# Side-chain changes in a minibinder against a DUF4252 domain-containing protein

The starting design was a 79-residue minibinder that sat with two helices and its N-terminal loop against the target, a DUF4252 domain-containing protein from Oxalobacteraceae.

Target sequence: MRTLTRPILLFAVLAAAASARAGSPDGLNLVAIAAPSAASYAGALQRFVRHARDSGVQCGEYALNLAILHTVPPAQLTSELALQALHDKAKRKQLGRLLTGFRDKSVERGFDAALAYEVRQGQLRLYGISGASDEQPVVVTLPVAAAARQERFDVAACKAVASLPVLAEP

Starting binder: MGFFSDDKNFEENPKDFMDELEKQIKKYKDNPKIVKELLEQLISMIKELKKYYDEKGEEAKFKEEEEKYKAYEKLLAKQ

Folding the sequences together gives this model.
Amino acid sequence: MRTLTRPILLFAVLAAAASARAGSPDGLNLVAIAAPSAASYAGALQRFVRHARDSGVQCGEYALNLAILHTVPPAQLTSELALQALHDKAKRKQLGRLLTGFRDKSVERGFDAALAYEVRQGQLRLYGISGASDEQPVVVTLPVAAAARQERFDVAACKAVASLPVLAEP
Amino acid sequence: MGFFSDDKNFEENPKDFMDELEKQIKKYKDNPKIVKELLEQLISMIKELKKYYDEKGEEAKFKEEEEKYKAYEKLLAKQ
């Protein structure tokens, strides 16, 4: 039985390392990429993350109790690139590299994902782009008037987070 | 239950959102494409507020939003 403890400790260390690399133990590190048409929703997104953190909300496989939202993206993380990444795998890989590789005084380990959003044809469109996966993002939509209500926005934002490819074990 | 019938925060949250839309319209005033997109959103919100006030019998508030609606429709037509 003493030999089982050593393999168990090794698995625990490997599992913790994988979780830390995928951001689970340190919380989800997010950056917001707002199109000009959707700039009015920046406050709603910030309130969503704050409420989800304070309440320990889980969106799919992602616990948000330690989530951080960066509301001012680096200059290279543009809404134009995010929109291209929605439809073009090469652009999505480019955005993923920028997300995971970004460093400055306020962001020491890069971003796990971007939450991009725009308004088109009267619909708020939210989608998550993972730093770790080039899978096709899922676009969550709702009418702009509905999205102006925080409770409706929160449901859509949670779905967008939940639709991110699995980065780490919950 | 209607779209706005039971939302106790409706008036407060949409007004903050509409105030932000007005700020963004001023910010992007030299870009007609962006201003058009923002005005369409603001007008959509005003229409929902007019419906809400009409259903609640808030005649003075309805008239206030009706005047805003007319002004923003005129501005949209200039874009």
């Amino acid at each position: 039985m003493r030999t089982l403890t050593r393999p168990i400790l090794l698995f625990a260390v490997l599992a913790a390392a994988a979780s830390a690399r995928a951001g689970s133990p340190d919380g989800l590190n997010l950056v917001a990429i707002a199109a000009p048409s959707a700039a009015s929703y920046a406050g709603a997104l910030q309130r969503f993350v704050r409420h989800a953190r304070d309440s320990g909300v889980q969106c799919g496989e992602y616990a948000l109790n330690l989530a951080i939202l960066h509301t001012v993206p680096p200059a290279q993380l543009t809404s134009e690139l995010a929109l291209q990444a929605l439809h073009d795998k090469a652009k999505r890989k480019q955005l993923g590299r920028l997300l995971t590789g970004f460093r400055d005084k306020s962001v020491e380990r890069g971003f796990d994902a971007a939450l991009a959003y725009e308004v088109r044809q009267g619909q708020l469109r939210l989608y998550g782009i993972s730093g770790a996966s080039d899978e096709q993002p899922v676009v969550v939509t709702l009418p702009v008037a509905a999205a102006a209500r925080q409770e409706r926005f929160d449901v859509a934002a949670c779905k967008a987070v939940a639709s991110l490819p699995v980065l780490a074990e919950p | 239950m209607g779209f706005f019938s039971d939302d106790k925060n409706f008036e407060e949250n949409p007004k903050d959102f509409m105030d932000e839309l007005e700020k963004q319209i001023k910010k992007y005033k030299d870009n007609p494409k962006i201003v058009k997109e923002l005005l369409e959103q603001l007008i959509s919100m005003i229409k929902e507020l007019k419906k809400y006030y009409d259903e609640k019998g808030e005649e003075a508030k309805f008239k206030e939003e009706e005047e805003k609606y007319k002004a923003y429709e005129k501005l949209l037509a200039k874009q």

On binder helix 1, F17 lay against target S40, Y41 and A148, while E20, L21, Q24 and Y28 lined the target stretch from P36 to S40. Helix 2 reached from target P36 and S37 across V119 and V144 to A145 and A148. In the binder's loop, F3 and D7 engaged target R149.

All structures and binding outcomes here were computed, with nothing measured experimentally.

## Round 1: Q24N

Predicted affinity rose sharply with Q24N. The helix 1 glutamine had rested against target A39, whereas asparagine, one methylene shorter, hydrogen-bonded to target S40. The shorter reach probably placed the amide better for that serine. Two other new contacts may have helped: binder F17 with target V144, and binder E37 with target S37. This variant became the current lead.

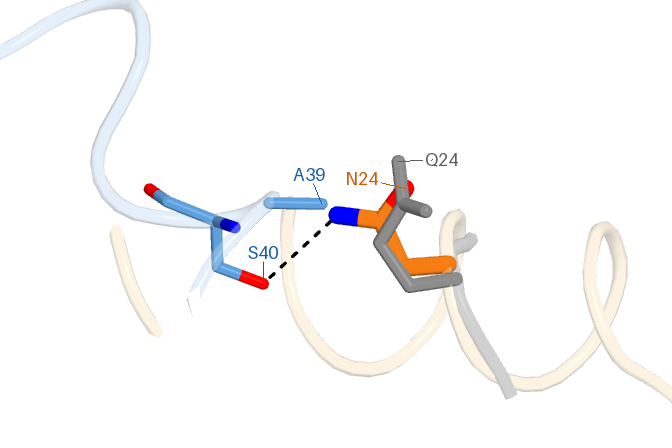
Q24N beside target A39 and S40, with the old side chain in gray, the new one in orange and target residues in blue. Dashes in these pictures mark polar contacts in a single prediction; some don't hold up in repeat predictions, and the text doesn't count them.

## Round 2: E20N

With E20N, the modelled interface deteriorated badly. Glutamate on helix 1 had packed against target S40, which asparagine only grazed. Binder F17 also lost target V144, although binder F3 gained target A148. Glutamate's length or its charge may have mattered, since the change took away both. E20 stayed.

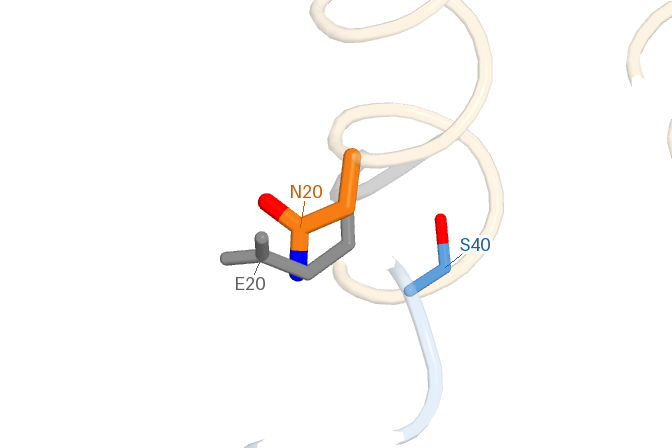
E20N next to target S40.

## Round 3: M45V

M45V improved the modelled interface and was carried forward. On helix 2, valine touched the same target residues as methionine, A145 and A148. The pose shifted, bringing binder E37 onto target V119 and taking binder L38 off target S37. A compact, less flexible hydrophobic group may have let the helix settle better against the small alanines.

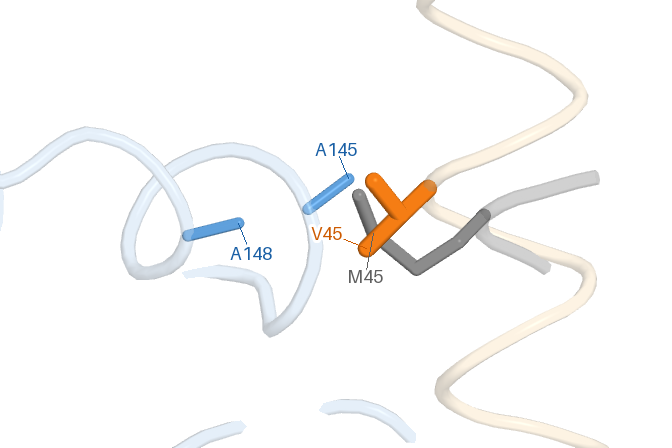
M45V with target A145 and A148.

## Round 4: F10I

Predicted affinity held about steady after F10I. The loop phenylalanine had leaned on target R149, and isoleucine leaned on target Q150 instead. Trading one contact for its neighbour appeared to be an even exchange, and the current lead kept F10.

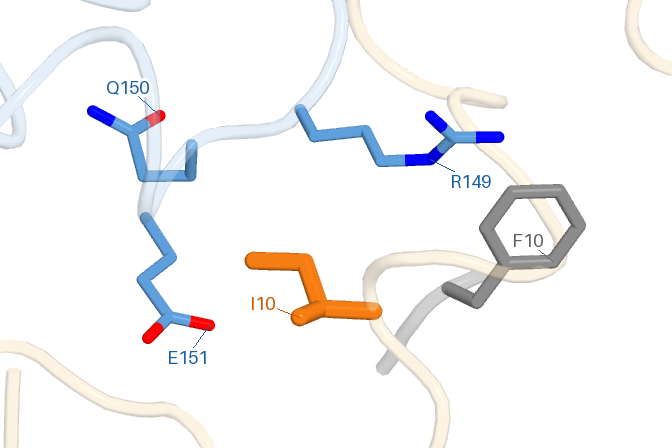
F10I near target R149, Q150 and E151.

## Round 5: P14F

P14F made no appreciable difference to predicted affinity. Proline, early in helix 1, had hardly reached target A148, while phenylalanine packed against both A148 and R149. However, the pose moved and binder F17 lost target V144, so gains and losses may have cancelled. The change was not kept.

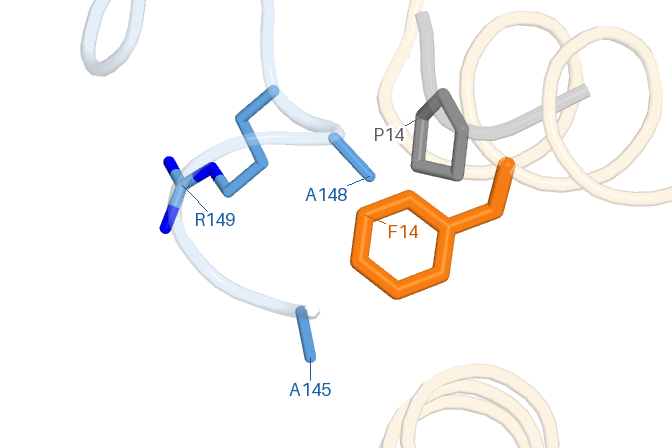
P14F alongside target A145, A148 and R149.

## Round 6: E37R

Predicted affinity fell steeply with E37R. The helix 2 glutamate had lain against target S37 and V119, and arginine only skimmed them. Neither partner is charged, so a poor fit of the longer side chain is a plausible cause, though an effect of reversing the charge cannot be excluded. The current lead retained E37.

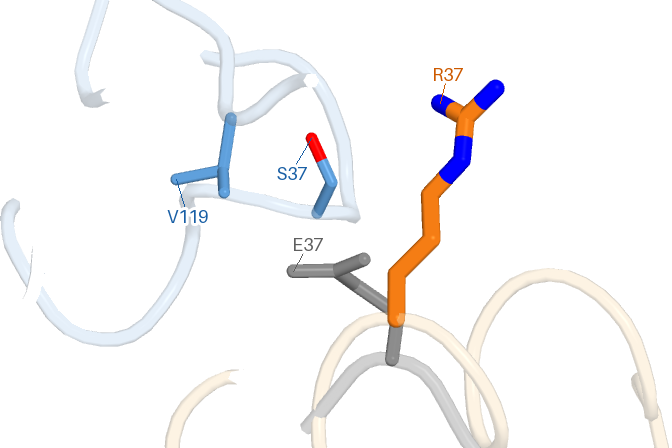
E37R facing target S37 and V119.

## Round 7: D16E

The modelled interface was no better or worse for D16E. At this helix 1 position, both acids made only glancing contact with target R47. An extra methylene evidently did not produce a firm salt bridge, and D16 remained.

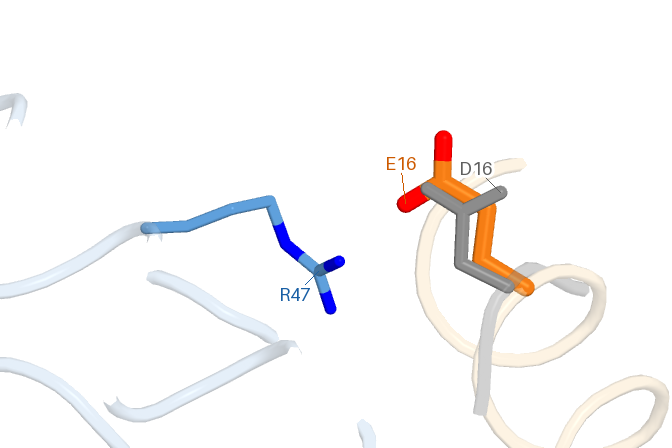
D16E near target R47.

## Round 8: F4L

F4L left predicted affinity essentially unchanged. Neither residue at this loop position kept a consistent contact with the target, so there was probably little to gain or lose. The change was set aside.

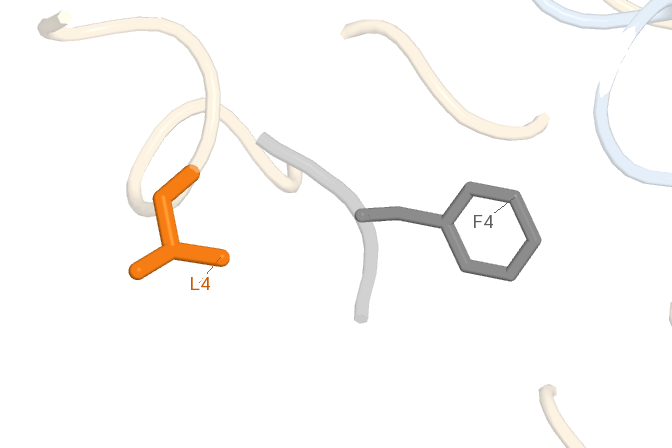
F4L, with the old binder laid onto the new pose and no target residue close enough to draw.

## Round 9: E37D

The modelled interface deteriorated with E37D. Where glutamate had packed against target S37 and V119, aspartate just brushed S37 and no longer reached V119. The charge was preserved, which suggests that length mattered. Taken with the arginine result, this pointed to glutamate's particular size and shape, and E37 stayed.

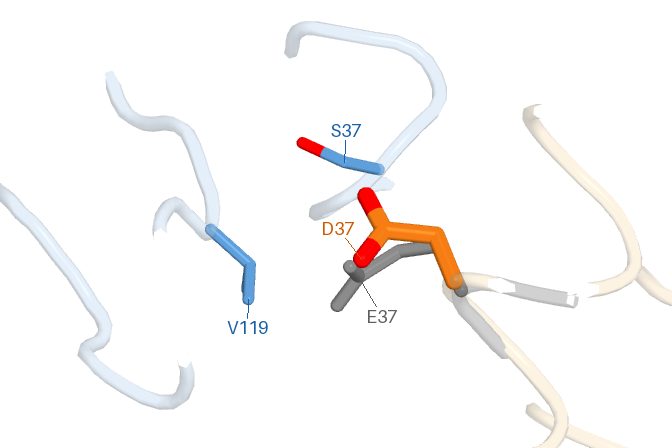
E37D with target S37 and V119.

## Round 10: N13D

N13D raised predicted affinity and joined Q24N and M45V in the current lead. Asparagine at the start of helix 1 had only brushed target A148, R149 and Q150. Aspartate packed against R149 and hydrogen-bonded to the backbone of Q150. The two side chains are almost the same size, so the gain likely came from the carboxylate, a good hydrogen-bond acceptor whose charge also suits a nearby arginine.

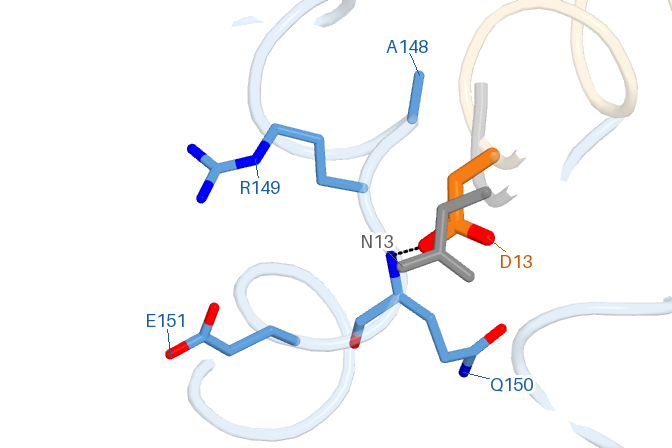
N13D beside target A148, R149, Q150 and E151.

## Round 11: D7H

After D7H, predicted affinity stayed about level. D7 had formed a salt bridge with target R149 in the starting design, but it had no stable target contact in the current lead, and histidine found none either. Binder F10 gained a backbone hydrogen bond to target R149 without evident benefit. D7 was retained.

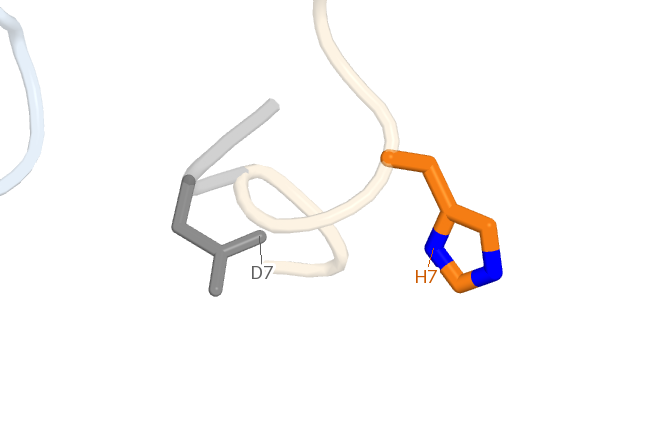
D7H, with the old binder overlaid on the new pose and no target residue near enough to show.

## Round 12: V45S

Predicted affinity fell with V45S, so valine stayed. In the current lead, valine rested on target A145, which serine scarcely reached. Serine is smaller and polar, probably a poor match for an alanine methyl group. Of the three residues seen here, the compact hydrophobic one fared best.

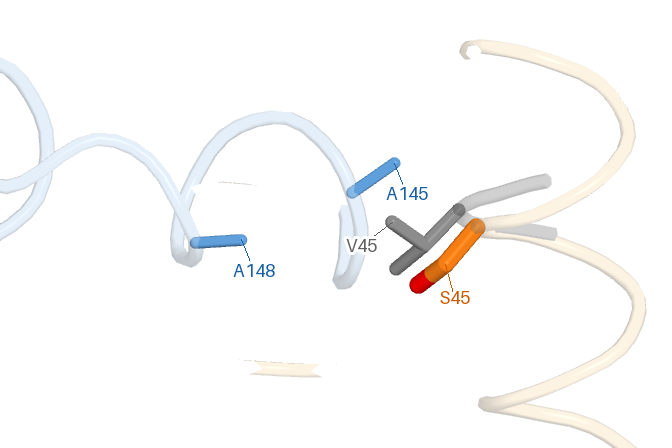
V45S opposite target A145 and A148.

## Round 13: F17E

F17E caused a severe deterioration of the modelled interface and was dropped. Phenylalanine had spanned target S40, Y41, V144 and A148, linking two parts of the site. The variant could not be placed reliably on the target, so its contacts are unknown. Putting a charge into this largely nonpolar patch is a likely explanation.

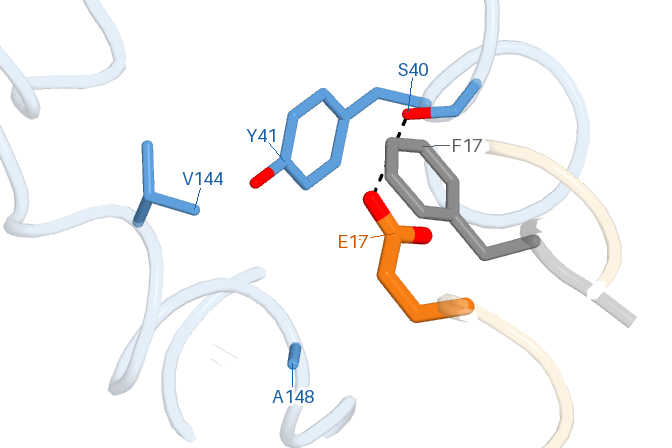
F17E with target S40, Y41, V144 and A148.

## Round 14: E48V

A large fall in predicted affinity followed E48V. The helix 2 glutamate had packed against target A145, and with valine the binder had no dependable docked position. That contact alone does not explain so large an effect. Valine's shorter reach, missing charge or lower helix propensity could each have contributed. E48 was kept.

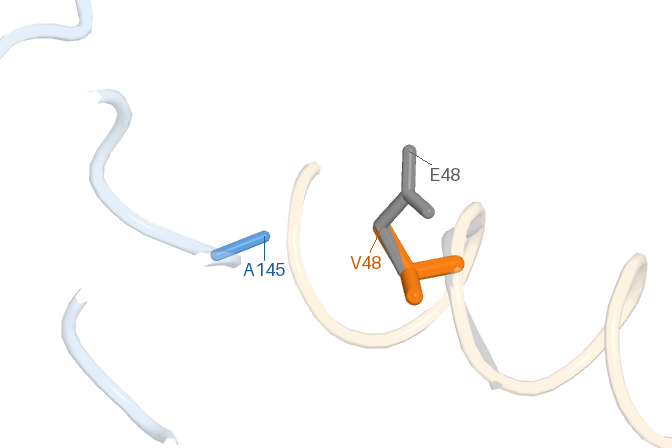
E48V near target A145, with the variant laid onto the earlier design's pose.

## Round 15: L21T

L21T had a roughly neutral effect on predicted affinity. Leucine on helix 1 had packed against target S40, whereas threonine hydrogen-bonded to it, and binder N24 picked up target A39. A polar contact seemed able to stand in for a nonpolar one here, but the current lead kept L21.

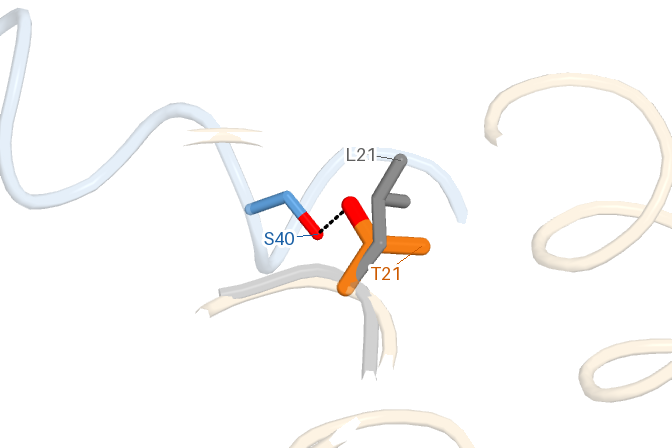
L21T beside target S40.

## Round 16: E48K

The modelled interface deteriorated with E48K, and the change was discarded. Lysine lay against target A145 just as glutamate had, so the contacts do not account for the loss. Both replacements at this position removed a negative charge, which may have mattered. Lysine's long, helix-friendly chain could explain why it cost less than valine.

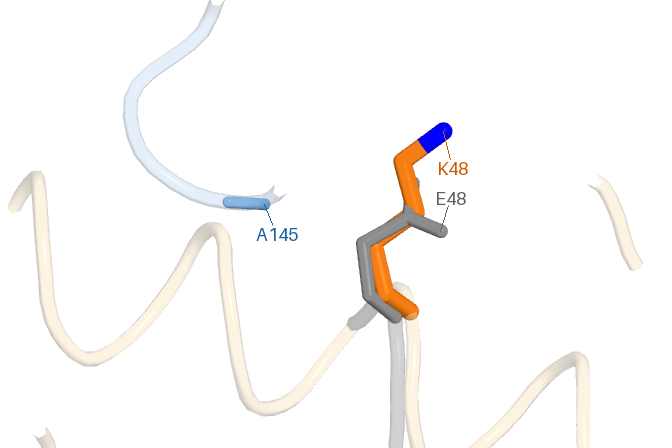
E48K next to target A145.

## Round 17: F17M

Predicted affinity was much the same with F17M. Methionine preserved the contacts with target S40, Y41 and A148 but missed V144, while binder V45 switched from target A145 to A148. Set beside the glutamate result, this suggests that hydrophobic bulk mattered more than an aromatic ring. F17 stayed in place.

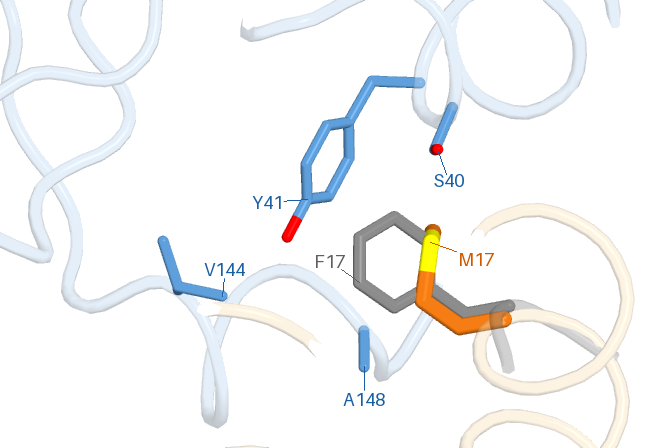
F17M among target S40, Y41, V144 and A148.

## The resulting design

The best design overall carried N13D, Q24N and M45V. Its predicted affinity was far above that of the start, and its interface was modelled with confidence.

Final binder: MGFFSDDKNFEEDPKDFMDELEKNIKKYKDNPKIVKELLEQLISVIKELKKYYDEKGEEAKFKEEEEKYKAYEKLLAKQ

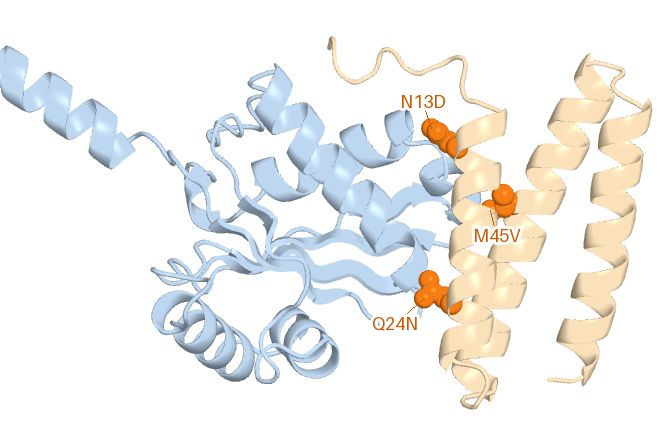
The whole final complex, with the target in pale blue, the binder in pale orange and side chains that differ from the start as orange spheres.

## What this target wants from a binder

The predictions favored a large hydrophobic residue at binder position 17, either phenylalanine or methionine, against target S40, Y41 and A148. They also favored a compact one, valine, at position 45 against target A145. Short hydrogen-bonding side chains did best at two positions on helix 1: asparagine at 24 for target S40, and aspartate at 13 for target R149 and the Q150 backbone.

Glutamate was preferred over every replacement tried at binder positions 20, 37 and 48. Binder Y28 and I34 covered target P36, and binder Q41 engaged target S37, V119 and V144, but these positions were never varied. The changes tried at binder positions 4, 7, 10, 14, 16 and 21 made little difference.

On the binder, the predictions argued against an acid at 17, a small polar residue at 45, shorter side chains at 20, 37 or 48, and positively charged ones at 37 or 48.